# Tuning a nanobody against an HxlR family regulator

The target is an HxlR family transcriptional regulator from Bacteroidota.

Target sequence: MNKGEDFIEIQAVLDAFEIIGGKWKFPILYSLCKGKKRFKELEADLQGVSSRALSNALKDLEINGLVSRAAFPTVPVKVEYSLTEYGYELEPVIESIRTWGKQHRKRIFRQP

Starting nanobody, numbered sequentially along the chain: QVQLQESGGGLVQAGGSLRLSCAASGRTFSLLAMGWFRQAPGKEREFVTAILVSNGLTNYADSVKGRFTISRDNAKNTAYLQMNSLKPEDTAVYYCAGVDKNLGDGDYEFVYWGQGTQVTVSS

Predicted structure:
């Protein structure tokens, strides 16, 4: 009985990583926590991301309801990305990853 | 690729009205927005209005606000420009234009263009 319940809990973790796993999804979510961004602004924030990788990650995040894409009928037509209400629920997780990552980086790059 | 064809241009007296149509054909499912631009002789082409395909949100140049109305018939893939209270300065070739949702990375340019329809407003 308890092993069946542990199995369900592991599946929940696997489901989360299926949605938010990969190199760029958390960096995108982190950047969008600071406000809505256009594609070029996200590219600038995430130095080293290819346009294709960014586009694919944004599509995945949009499909999973974490990011929304809004268009405005200006010249040119402007498209902005933002976190959904559901996407903002990940903010504590994003902050935990950032905090742990900063501490891990200090450990690796320790100086005399 | 999308083809755009305008119709409805002509000669009208100042204060009058005209309705322009722009029929879209081809891969119309890729359209993000449709709009109208105009070019008077000796002037640069200027924005008039645009409408988003998905939700009908519109934008108008200040010079036409309150006089012009853009609308769209989604079933016919056709945009309309109702032009009321026309002035001689509205005289121009009017171009229908379209934005492809797959041809841009943040700023999406108008890339589909009709051949234009002449509107002449006499005083």
């Amino acid at each position: 009985m308890n092993k069946g319940e542990d199995f369900i809990e592991i599946q929940a973790v696997l489901d989360a990583f299926e949605i938010i796993g990969g190199k760029w999804k958390f960096p995108i979510l982190y950047s969008l926590c600071k406000g809505k961004k256009r594609f070029k602004e996200l590219e600038a924030d995430l130095q080293g991301v290819s346009s294709r990788a960014l586009s694919n990650a944004l599509k995945d995040l949009e499909i999973n309801g974490l990011v929304s894409r809004a268009a405005f009928p200006t010249v040119p037509v402007k498209v902005e990305y933002s976190l959904t209400e559901y996407g903002y629920e990940l903010e504590p997780v994003i902050e935990s990853i950032r905090t742990w990552g900063k501490q891990h980086r200090k450990r690796i790059f320790r100086q005399p | 690729q999308v083809q755009l064809q305008e119709s409805g241009g002509g000669l009208v007296q100042a204060g009058g009205s005209l309705r322009l149509s722009c029929a879209a054909s081809g891969r119309t499912f890729s359209l993000l927005a449709m709009g109208w631009f105009r070019q008077a002789p000796g002037k640069e082409r200027e924005f008039v209005t645009a409408i988003l395909v998905s939700n009908g949100l519109t934008n108008y140049a200040d010079s036409v606000k309150g006089r012009f109305t853009i609308s769209r018939d989604n079933a016919k893939n056709t945009a309309y420009l109702q032009m009321n209270s026309l002035k001689p300065e509205d005289t121009a070739v009017y171009y229908c234009a379209g934005v492809d949702k797959n041809l841009g990375d943040g700023d999406y340019e108008f890339v589909y263009w009709g051949q234009g329809t002449q509107v002449t407003v006499s005083s």

Every structure and outcome here comes from computation, not from an experiment.

## Round 1: L52V+T58W

With L52V+T58W, predicted binding holds steady. In the binder's CDR2, the shorter valine packs against target A71, F72 and P73 just as leucine does. Position 58 only grazes target P73, even as tryptophan, so the added bulk finds little use. The starting design remains the reference.

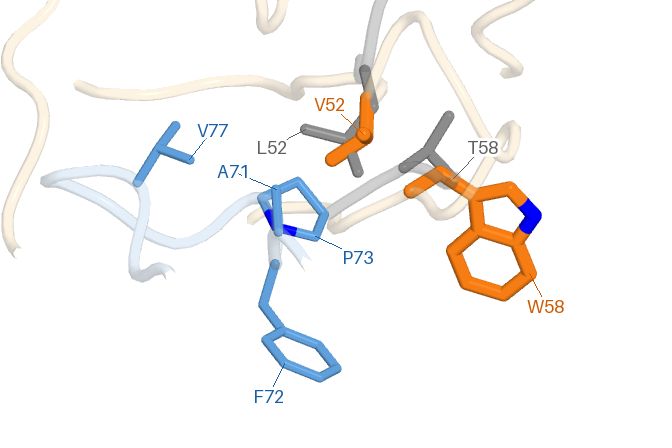
L52V+T58W near target A71, F72, P73 and V77, with old side chains in gray, new ones in orange and target residues in blue. Only one of the repeated predictions is pictured each time, with dashes for its possible hydrogen bonds; only those that persist from model to model count as bonds in the text.

## Round 2: L32V+V99Y

As far as predicted binding goes, L32V+V99Y is strongly detrimental. Binder L32 (CDR1) and V99 (CDR3) both rest against target V77 in the reference, but the variant has no reliable pose. Tyrosine may crowd that spot, or the shorter valine may leave a gap. Neither replacement is kept.

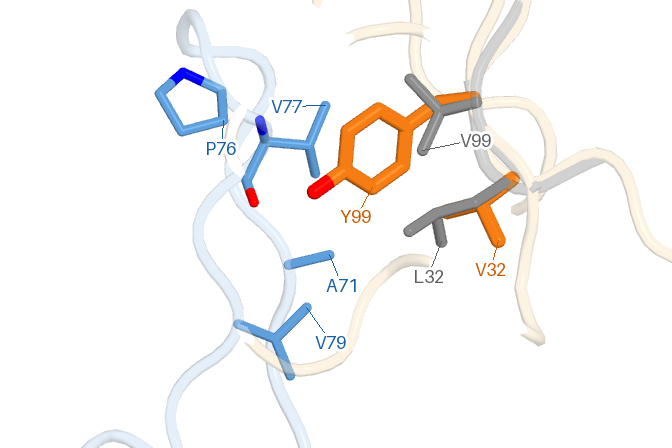
L32V+V99Y laid onto the earlier design's pose, beside target A71, P76, V77 and V79.

## Round 3: L57R

Following L57R, predicted affinity decreases relative to the reference. The CDR2 leucine lies against target P73, and with arginine the model cannot place the binder confidently. A long, charged side chain is plausibly a poor partner for the nonpolar proline ring. L57 stays.

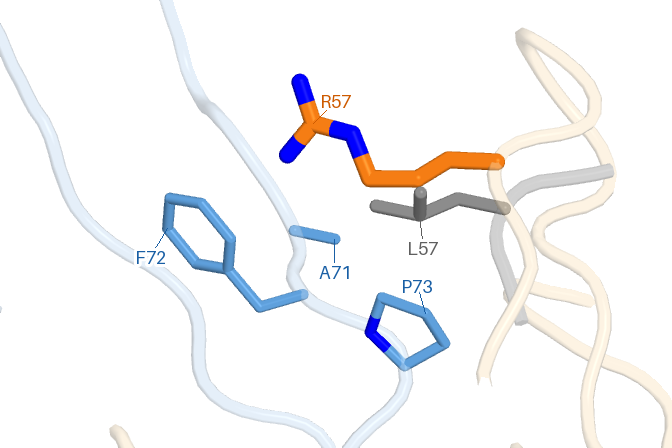
L57R beside target A71, F72 and P73.

## Round 4: V99D+Y108F

Basically, V99D+Y108F pushes predicted binding sharply downward. In the reference, binder V99 contacts target V77, while binder Y108 hydrogen-bonds to target R69, packs against V79 and pairs backbones with V77.

The variant yields no dependable pose. Putting a carboxylate against valine is likely costly, but the tyrosine hydroxyl disappears at the same time, so the blame cannot be divided. Both are dropped.

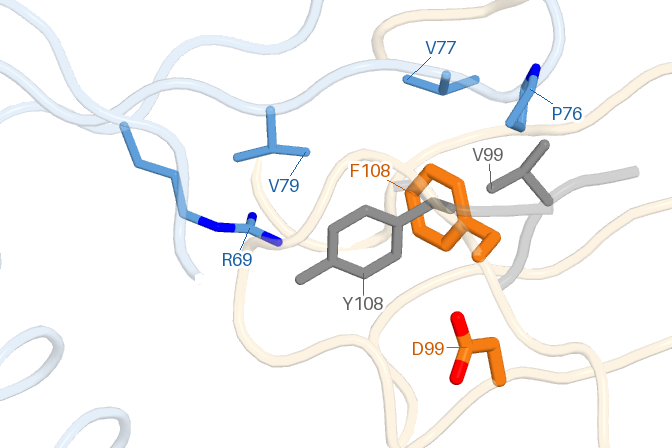
V99D+Y108F with target R69, P76, V77 and V79.

## Round 5: N55D+G106D

For N55D+G106D, the computed call is favorable. Binder G106 in CDR3 offers only a backbone hydrogen bond to target V79. Aspartate trades that for a salt bridge with target R38, hydrogen bonds to the backbone of F39 and K40, and packing along that stretch. Its own backbone also bonds to R38.

Target F39 and K40 sit at the start of a helix, where free backbone NH groups welcome a carboxylate. Binder position 55 makes no lasting contact in either form, so G106D is the likelier contributor, though the pair does not prove it. This variant becomes the reference.

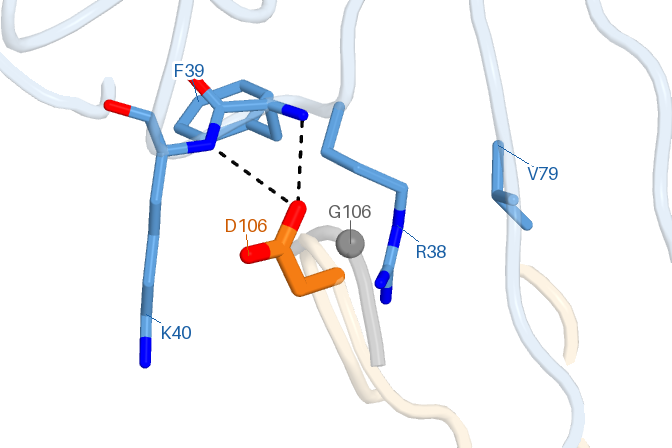
G106D with target R38, F39, K40 and V79.

## Round 6: L57F+D107K

L57F+D107K comes out strongly unfavorable in the prediction. Binder D107 forms salt bridges with target R38 and K78 and leans on P76, so lysine would bring positive charge to an already positive patch. Phenylalanine also adds bulk where binder L57 meets target P73. With no trustworthy pose, repulsion is only a reasonable guess. The reference stands.

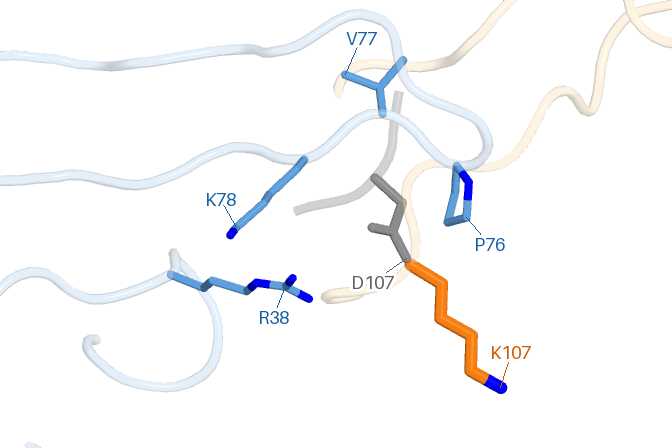
D107K among target R38, P76, V77 and K78.

## Round 7: L57I+D106S

With L57I+D106S, predicted binding weakens greatly. Binder I57 still packs on target P73 and adds F72. Binder S106, however, retains only packing against target K40, giving up the R38 salt bridge and the hydrogen bonds at the helix start.

The neighbors suffer too: binder D105 leaves target F39, and D107 loses its bridge to R38. This suggests that the carboxylate at 106 steadies the surrounding loop, although L57I may contribute to the drop. Neither is carried forward.

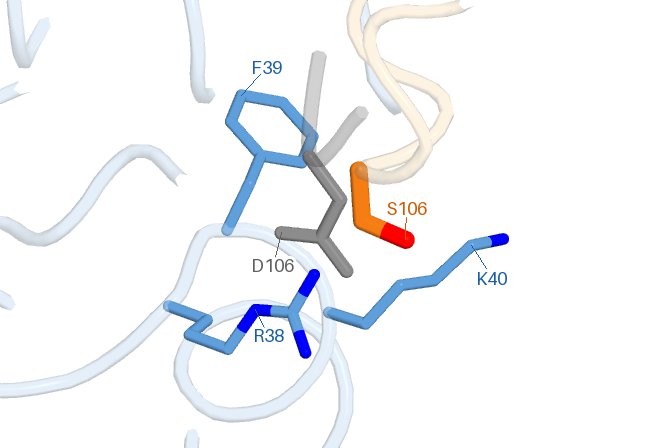
D106S beside target R38, F39 and K40.

## Round 8: D107N+Y108F

As far as modelled binding goes, D107N+Y108F is detrimental. Binder N107 keeps the packing on target P76, but an ordinary hydrogen bond to R38 replaces the salt bridges to R38 and K78. Binder F108 preserves the contacts with target V77 and V79 but has no hydroxyl for R69. Either polar loss could matter, and the reference is unchanged.

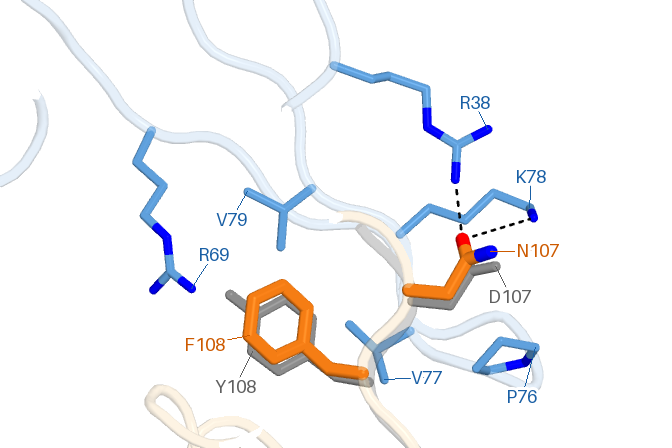
D107N+Y108F with target R38, R69, P76, V77, K78 and V79.

## Round 9: L52F

Predicted affinity falls steeply after L52F. Binder L52 fits against target A71, F72 and P73, whereas the phenylalanine variant cannot be placed with confidence. Since valine was tolerated in round 1, the likely problem is a rigid ring too large for the space. Leucine is retained.

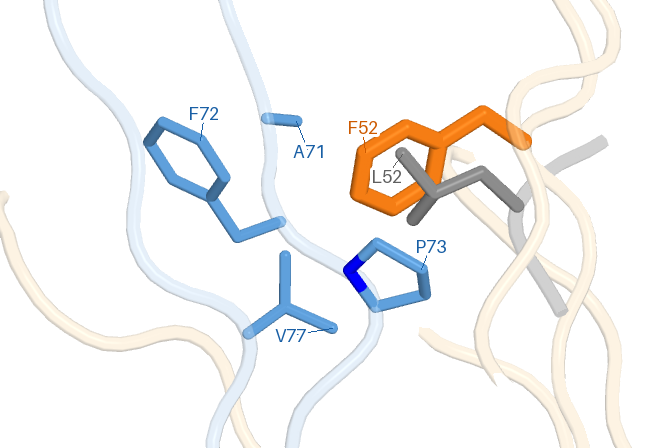
L52F near target A71, F72, P73 and V77.

## Round 10: Y108T

Y108T pushes predicted binding downward. Threonine keeps the backbone hydrogen bond to target V77 but loses both the R69 bond and the packing on V79. Binder D106 also lets go of target R38, while D105 picks up hydrogen bonds to target S55 and Y81.

Threonine is probably too small to cover V79, and the rearranged loop apparently does not compensate. The replacement is discarded.

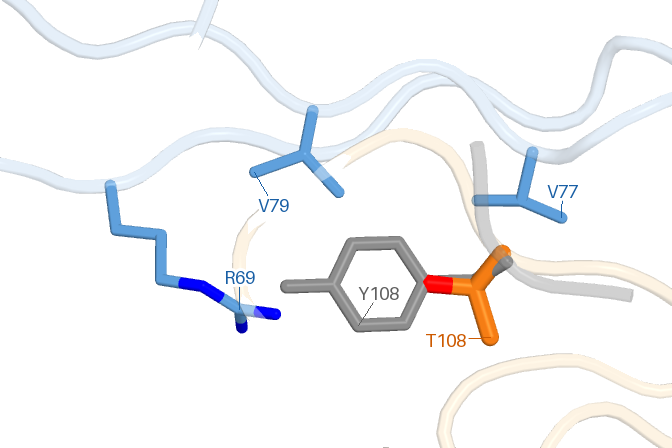
Y108T beside target R69, V77 and V79.

## Round 11: L52I

The computed verdict on L52I is favorable. Isoleucine touches the same target residues as leucine: A71, F72 and P73. The difference shows up nearby, where binder L32 gains packing on target A71 and binder L57 on F72.

Branching closer to the backbone may seat this hydrophobic cluster better. The same extra contacts appeared in round 1 without a gain, though, so they are not a full explanation. L52I joins N55D+G106D in the reference.

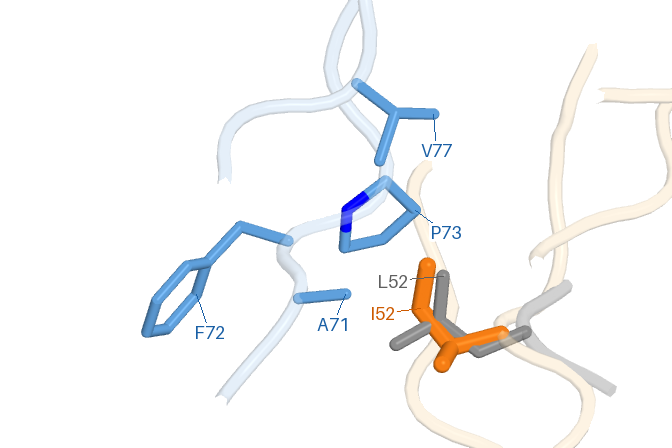
L52I against target A71, F72, P73 and V77.

## Round 12: D105E+D107G

The prediction for D105E+D107G is unfavorable. Binder E105 packs on target F39 as aspartate does. Binder G107 has no side chain for the salt bridges to target R38 and K78, and merely brushes P76 and V77.

Binder D106 also loses its hydrogen bonds to the backbone of target F39 and K40. Either glycine's flexibility or the longer neighbor could have unsettled it. Both aspartates stay.

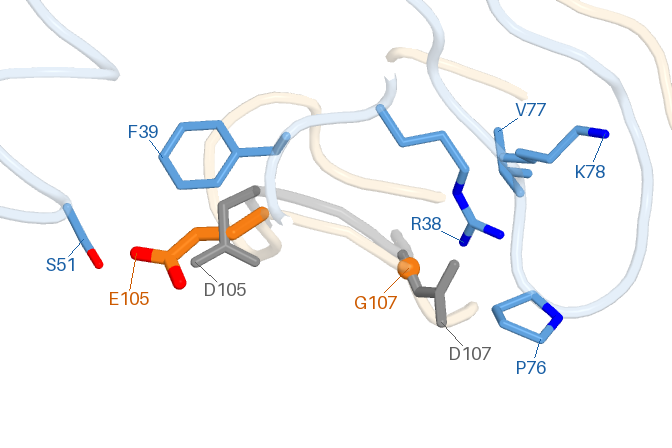
D105E+D107G with target R38, F39, S51, P76, V77 and K78.

## Round 13: I52L+D106N

With I52L+D106N, predicted binding weakens severely, and no reliable pose emerges. Restoring leucine against target A71, F72 and P73 simply recreates the round 5 design, which does have a defined pose, so D106N is the telling difference.

Asparagine is about the size of aspartate but is neutral. The charge therefore seems important for engaging target R38 and the backbone of F39 and K40. The reference is kept.

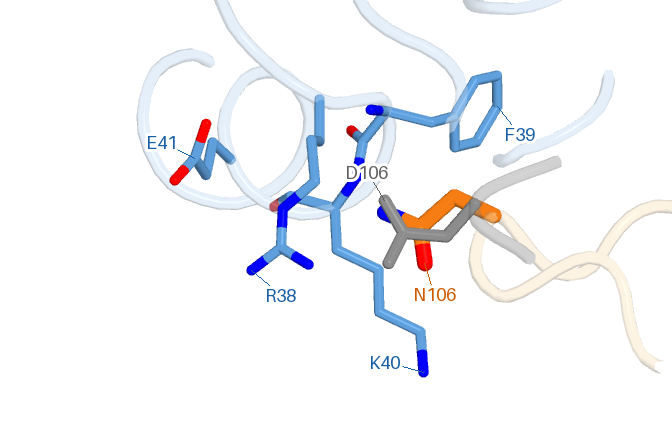
D106N near target R38, F39, K40 and E41.

## Round 14: L57W+V99F

For predicted binding, L57W+V99F is highly detrimental. Binder L57 packs against target F72 and P73, and binder V99 against target V77. With aromatic rings at both positions, the model finds no convincing arrangement. Crowding is plausible, but either ring could be responsible, and both are rejected.

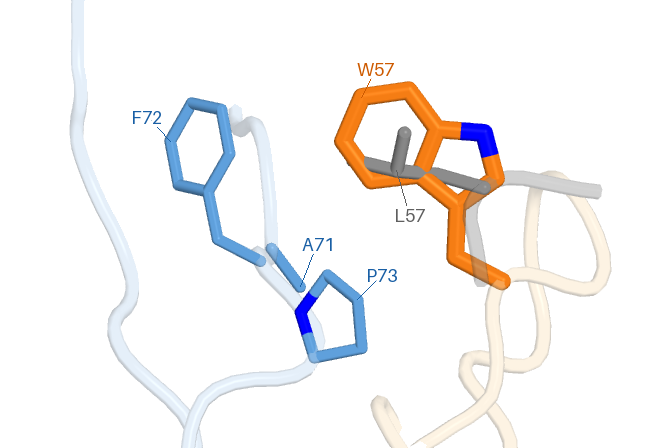
L57W beside target A71, F72 and P73.

## Round 15: D106E+Y108L

Following D106E+Y108L, predicted affinity increases over the reference. Binder E106 keeps all of aspartate's interactions with target R38, F39 and K40, and recovers the backbone hydrogen bond to V79 that the original glycine made. Binder L108 gives up the R69 hydrogen bond but still packs on V79 and pairs with the V77 backbone.

Elsewhere, the backbone of binder G104 now bonds to target R69, and binder D105 bonds to target S55 and, through its backbone, Y81. Binder L32 loses contact with target V77.

Glutamate's extra reach may let the loop hold the helix start and the strand together, while leucine may make room near R69. Neither can take sole credit, and both enter the reference.

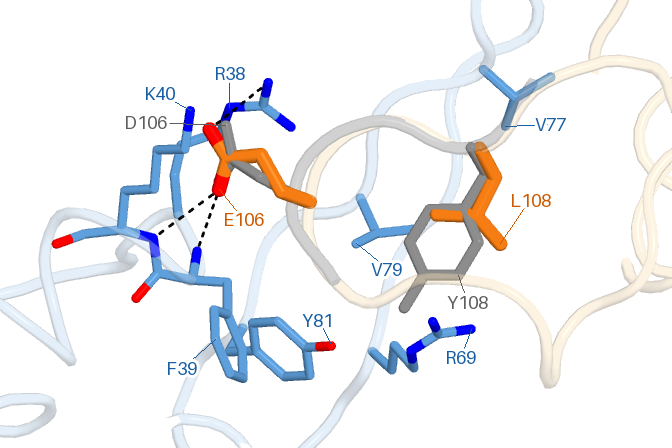
D106E+Y108L with target R38, F39, K40, R69, V77, V79 and Y81.

## Round 16: L57E+L108F

Basically, L57E+L108F sends modelled binding downward. Binder E57 still touches target P73 but loses F72. Binder F108 keeps the V77 and V79 contacts and now packs on target R69 too.

Despite some added packing from binder L32 and F110, the hydrogen bonds from binder G104 and D105 to target R69, S55 and Y81 vanish. The ring may displace that part of CDR3, and a charge at 57 may suit its nonpolar site poorly. Both leucines stay.

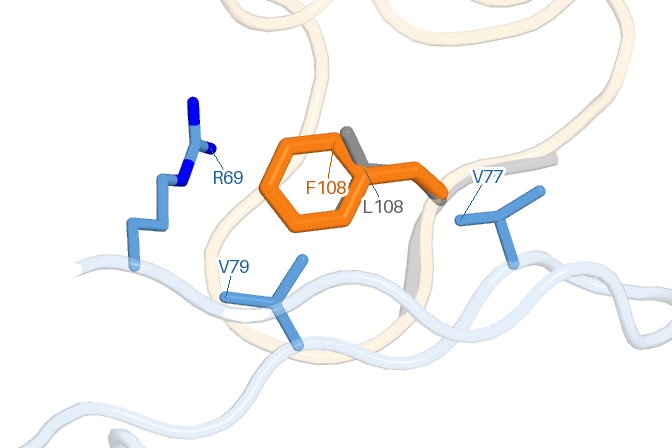
L108F beside target R69, V77 and V79.

## Round 17: A33F+D105E

The computed call on A33F+D105E is strongly unfavorable, with no credible pose. Binder A33 in CDR1 only skims target V77, but that need not mean there is room for a ring. Binder D105 packs on target F39 and bonds to S55 and Y81, an arrangement that a longer side chain could disturb. The effects cannot be separated, and neither replacement is adopted.

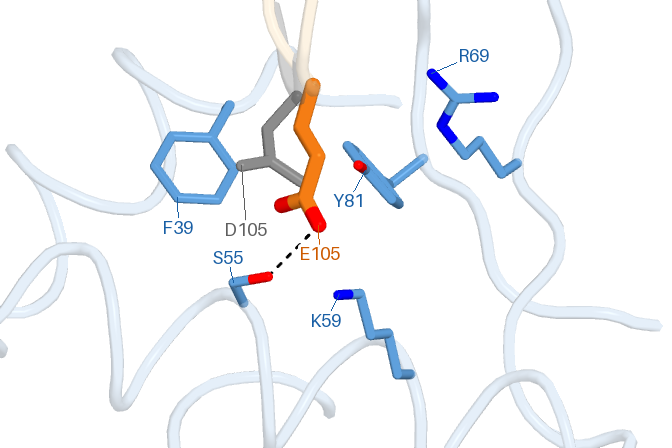
D105E among target F39, S55, K59, R69 and Y81.

## Round 18: E106G

E106G is unfavorable for predicted binding. Glycine loses the salt bridge to target R38 and the hydrogen bonds at the helix start, leaving faint contact with F39 and V79. Binder D107 gains a bond to the V79 backbone but loses target K78, and the backbone bonds from binder G104 and D105 to target R69 and Y81 also go.

This single replacement shows that the glutamate matters in the model, probably by organizing the loop as well as by direct contact. E106 stays.

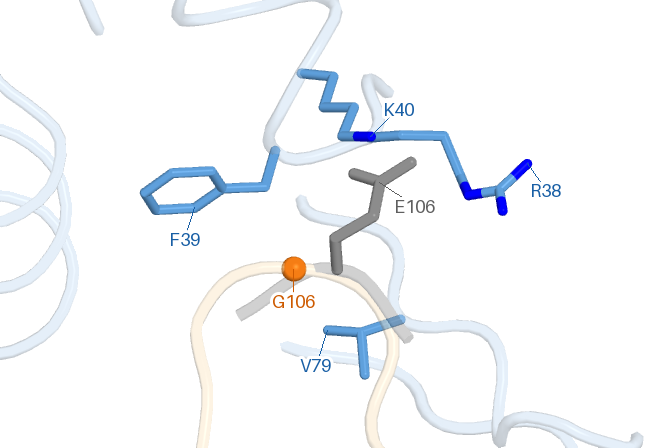
E106G with target R38, F39, K40 and V79.

## Round 19: I52L+D105G

With I52L+D105G, predicted binding weakens sharply. Binder L52 keeps target A71 and P73, but both it and binder L57 lose F72. Binder G105 gives up the packing on target F39 and the bonds to S55 and Y81.

Binder V99 also leaves target V77, and the backbone bond to target R69 shifts from binder G104 to L103. Both CDR2 and CDR3 appear to loosen, so the damage may be shared. The reference is unchanged.

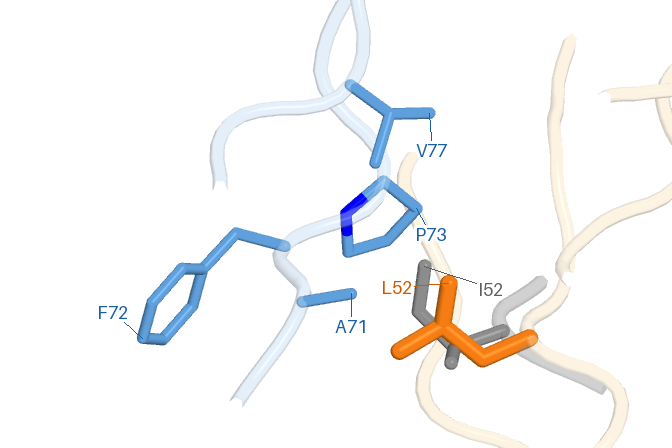
I52L near target A71, F72, P73 and V77.

## What this target wants from a binder

The best design is the one from round 15, carrying L52I+N55D+G106E+Y108L relative to the start. It is predicted to bind far better than the starting nanobody, with moderate confidence in the modelled interface.

Final sequence: QVQLQESGGGLVQAGGSLRLSCAASGRTFSLLAMGWFRQAPGKEREFVTAIIVSDGLTNYADSVKGRFTISRDNAKNTAYLQMNSLKPEDTAVYYCAGVDKNLGDEDLEFVYWGQGTQVTVSS

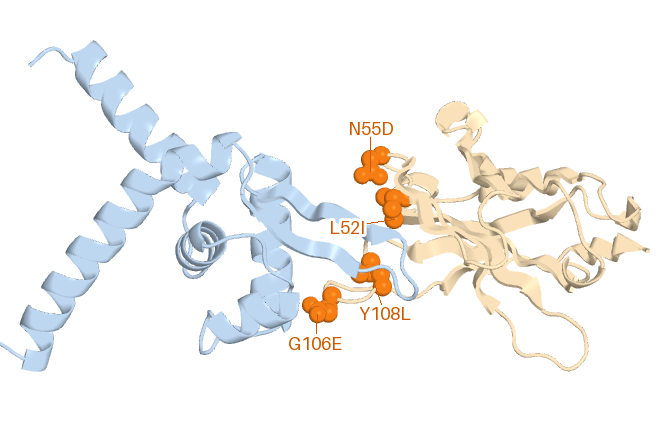
The final complex, with the target in pale blue, the binder in pale orange and side chains that differ from the start as orange spheres.

The predictions favor an acidic run in CDR3. Binder 106 has the clearest support, with glutamate or aspartate engaging target R38 and the backbone of F39 and K40. Binder D107 bridges target R38 and K78, while D105 contacts target F39, S55 and Y81, though replacements at those two positions were only tried in pairs.

They also favor medium-sized aliphatic side chains along the target surface from A71 to V79. Binder I52 and L57 cover target F72 and P73, V99 meets V77, and L108 packs on V79 while its backbone pairs with V77. Binder F37 and F47 on target V75, N59 on P73, E109 on P76 and F110 on V77 complete this surface but were never varied.

The clearest things to avoid in these predictions are removing the charge at binder 106, phenylalanine at 52, arginine at 57 and threonine at 108. With less certainty, since they come from paired replacements, the same goes for losing the aspartates at 105 or 107, aromatic rings at 33, 57 or 99, and negative charge at 57 or 99.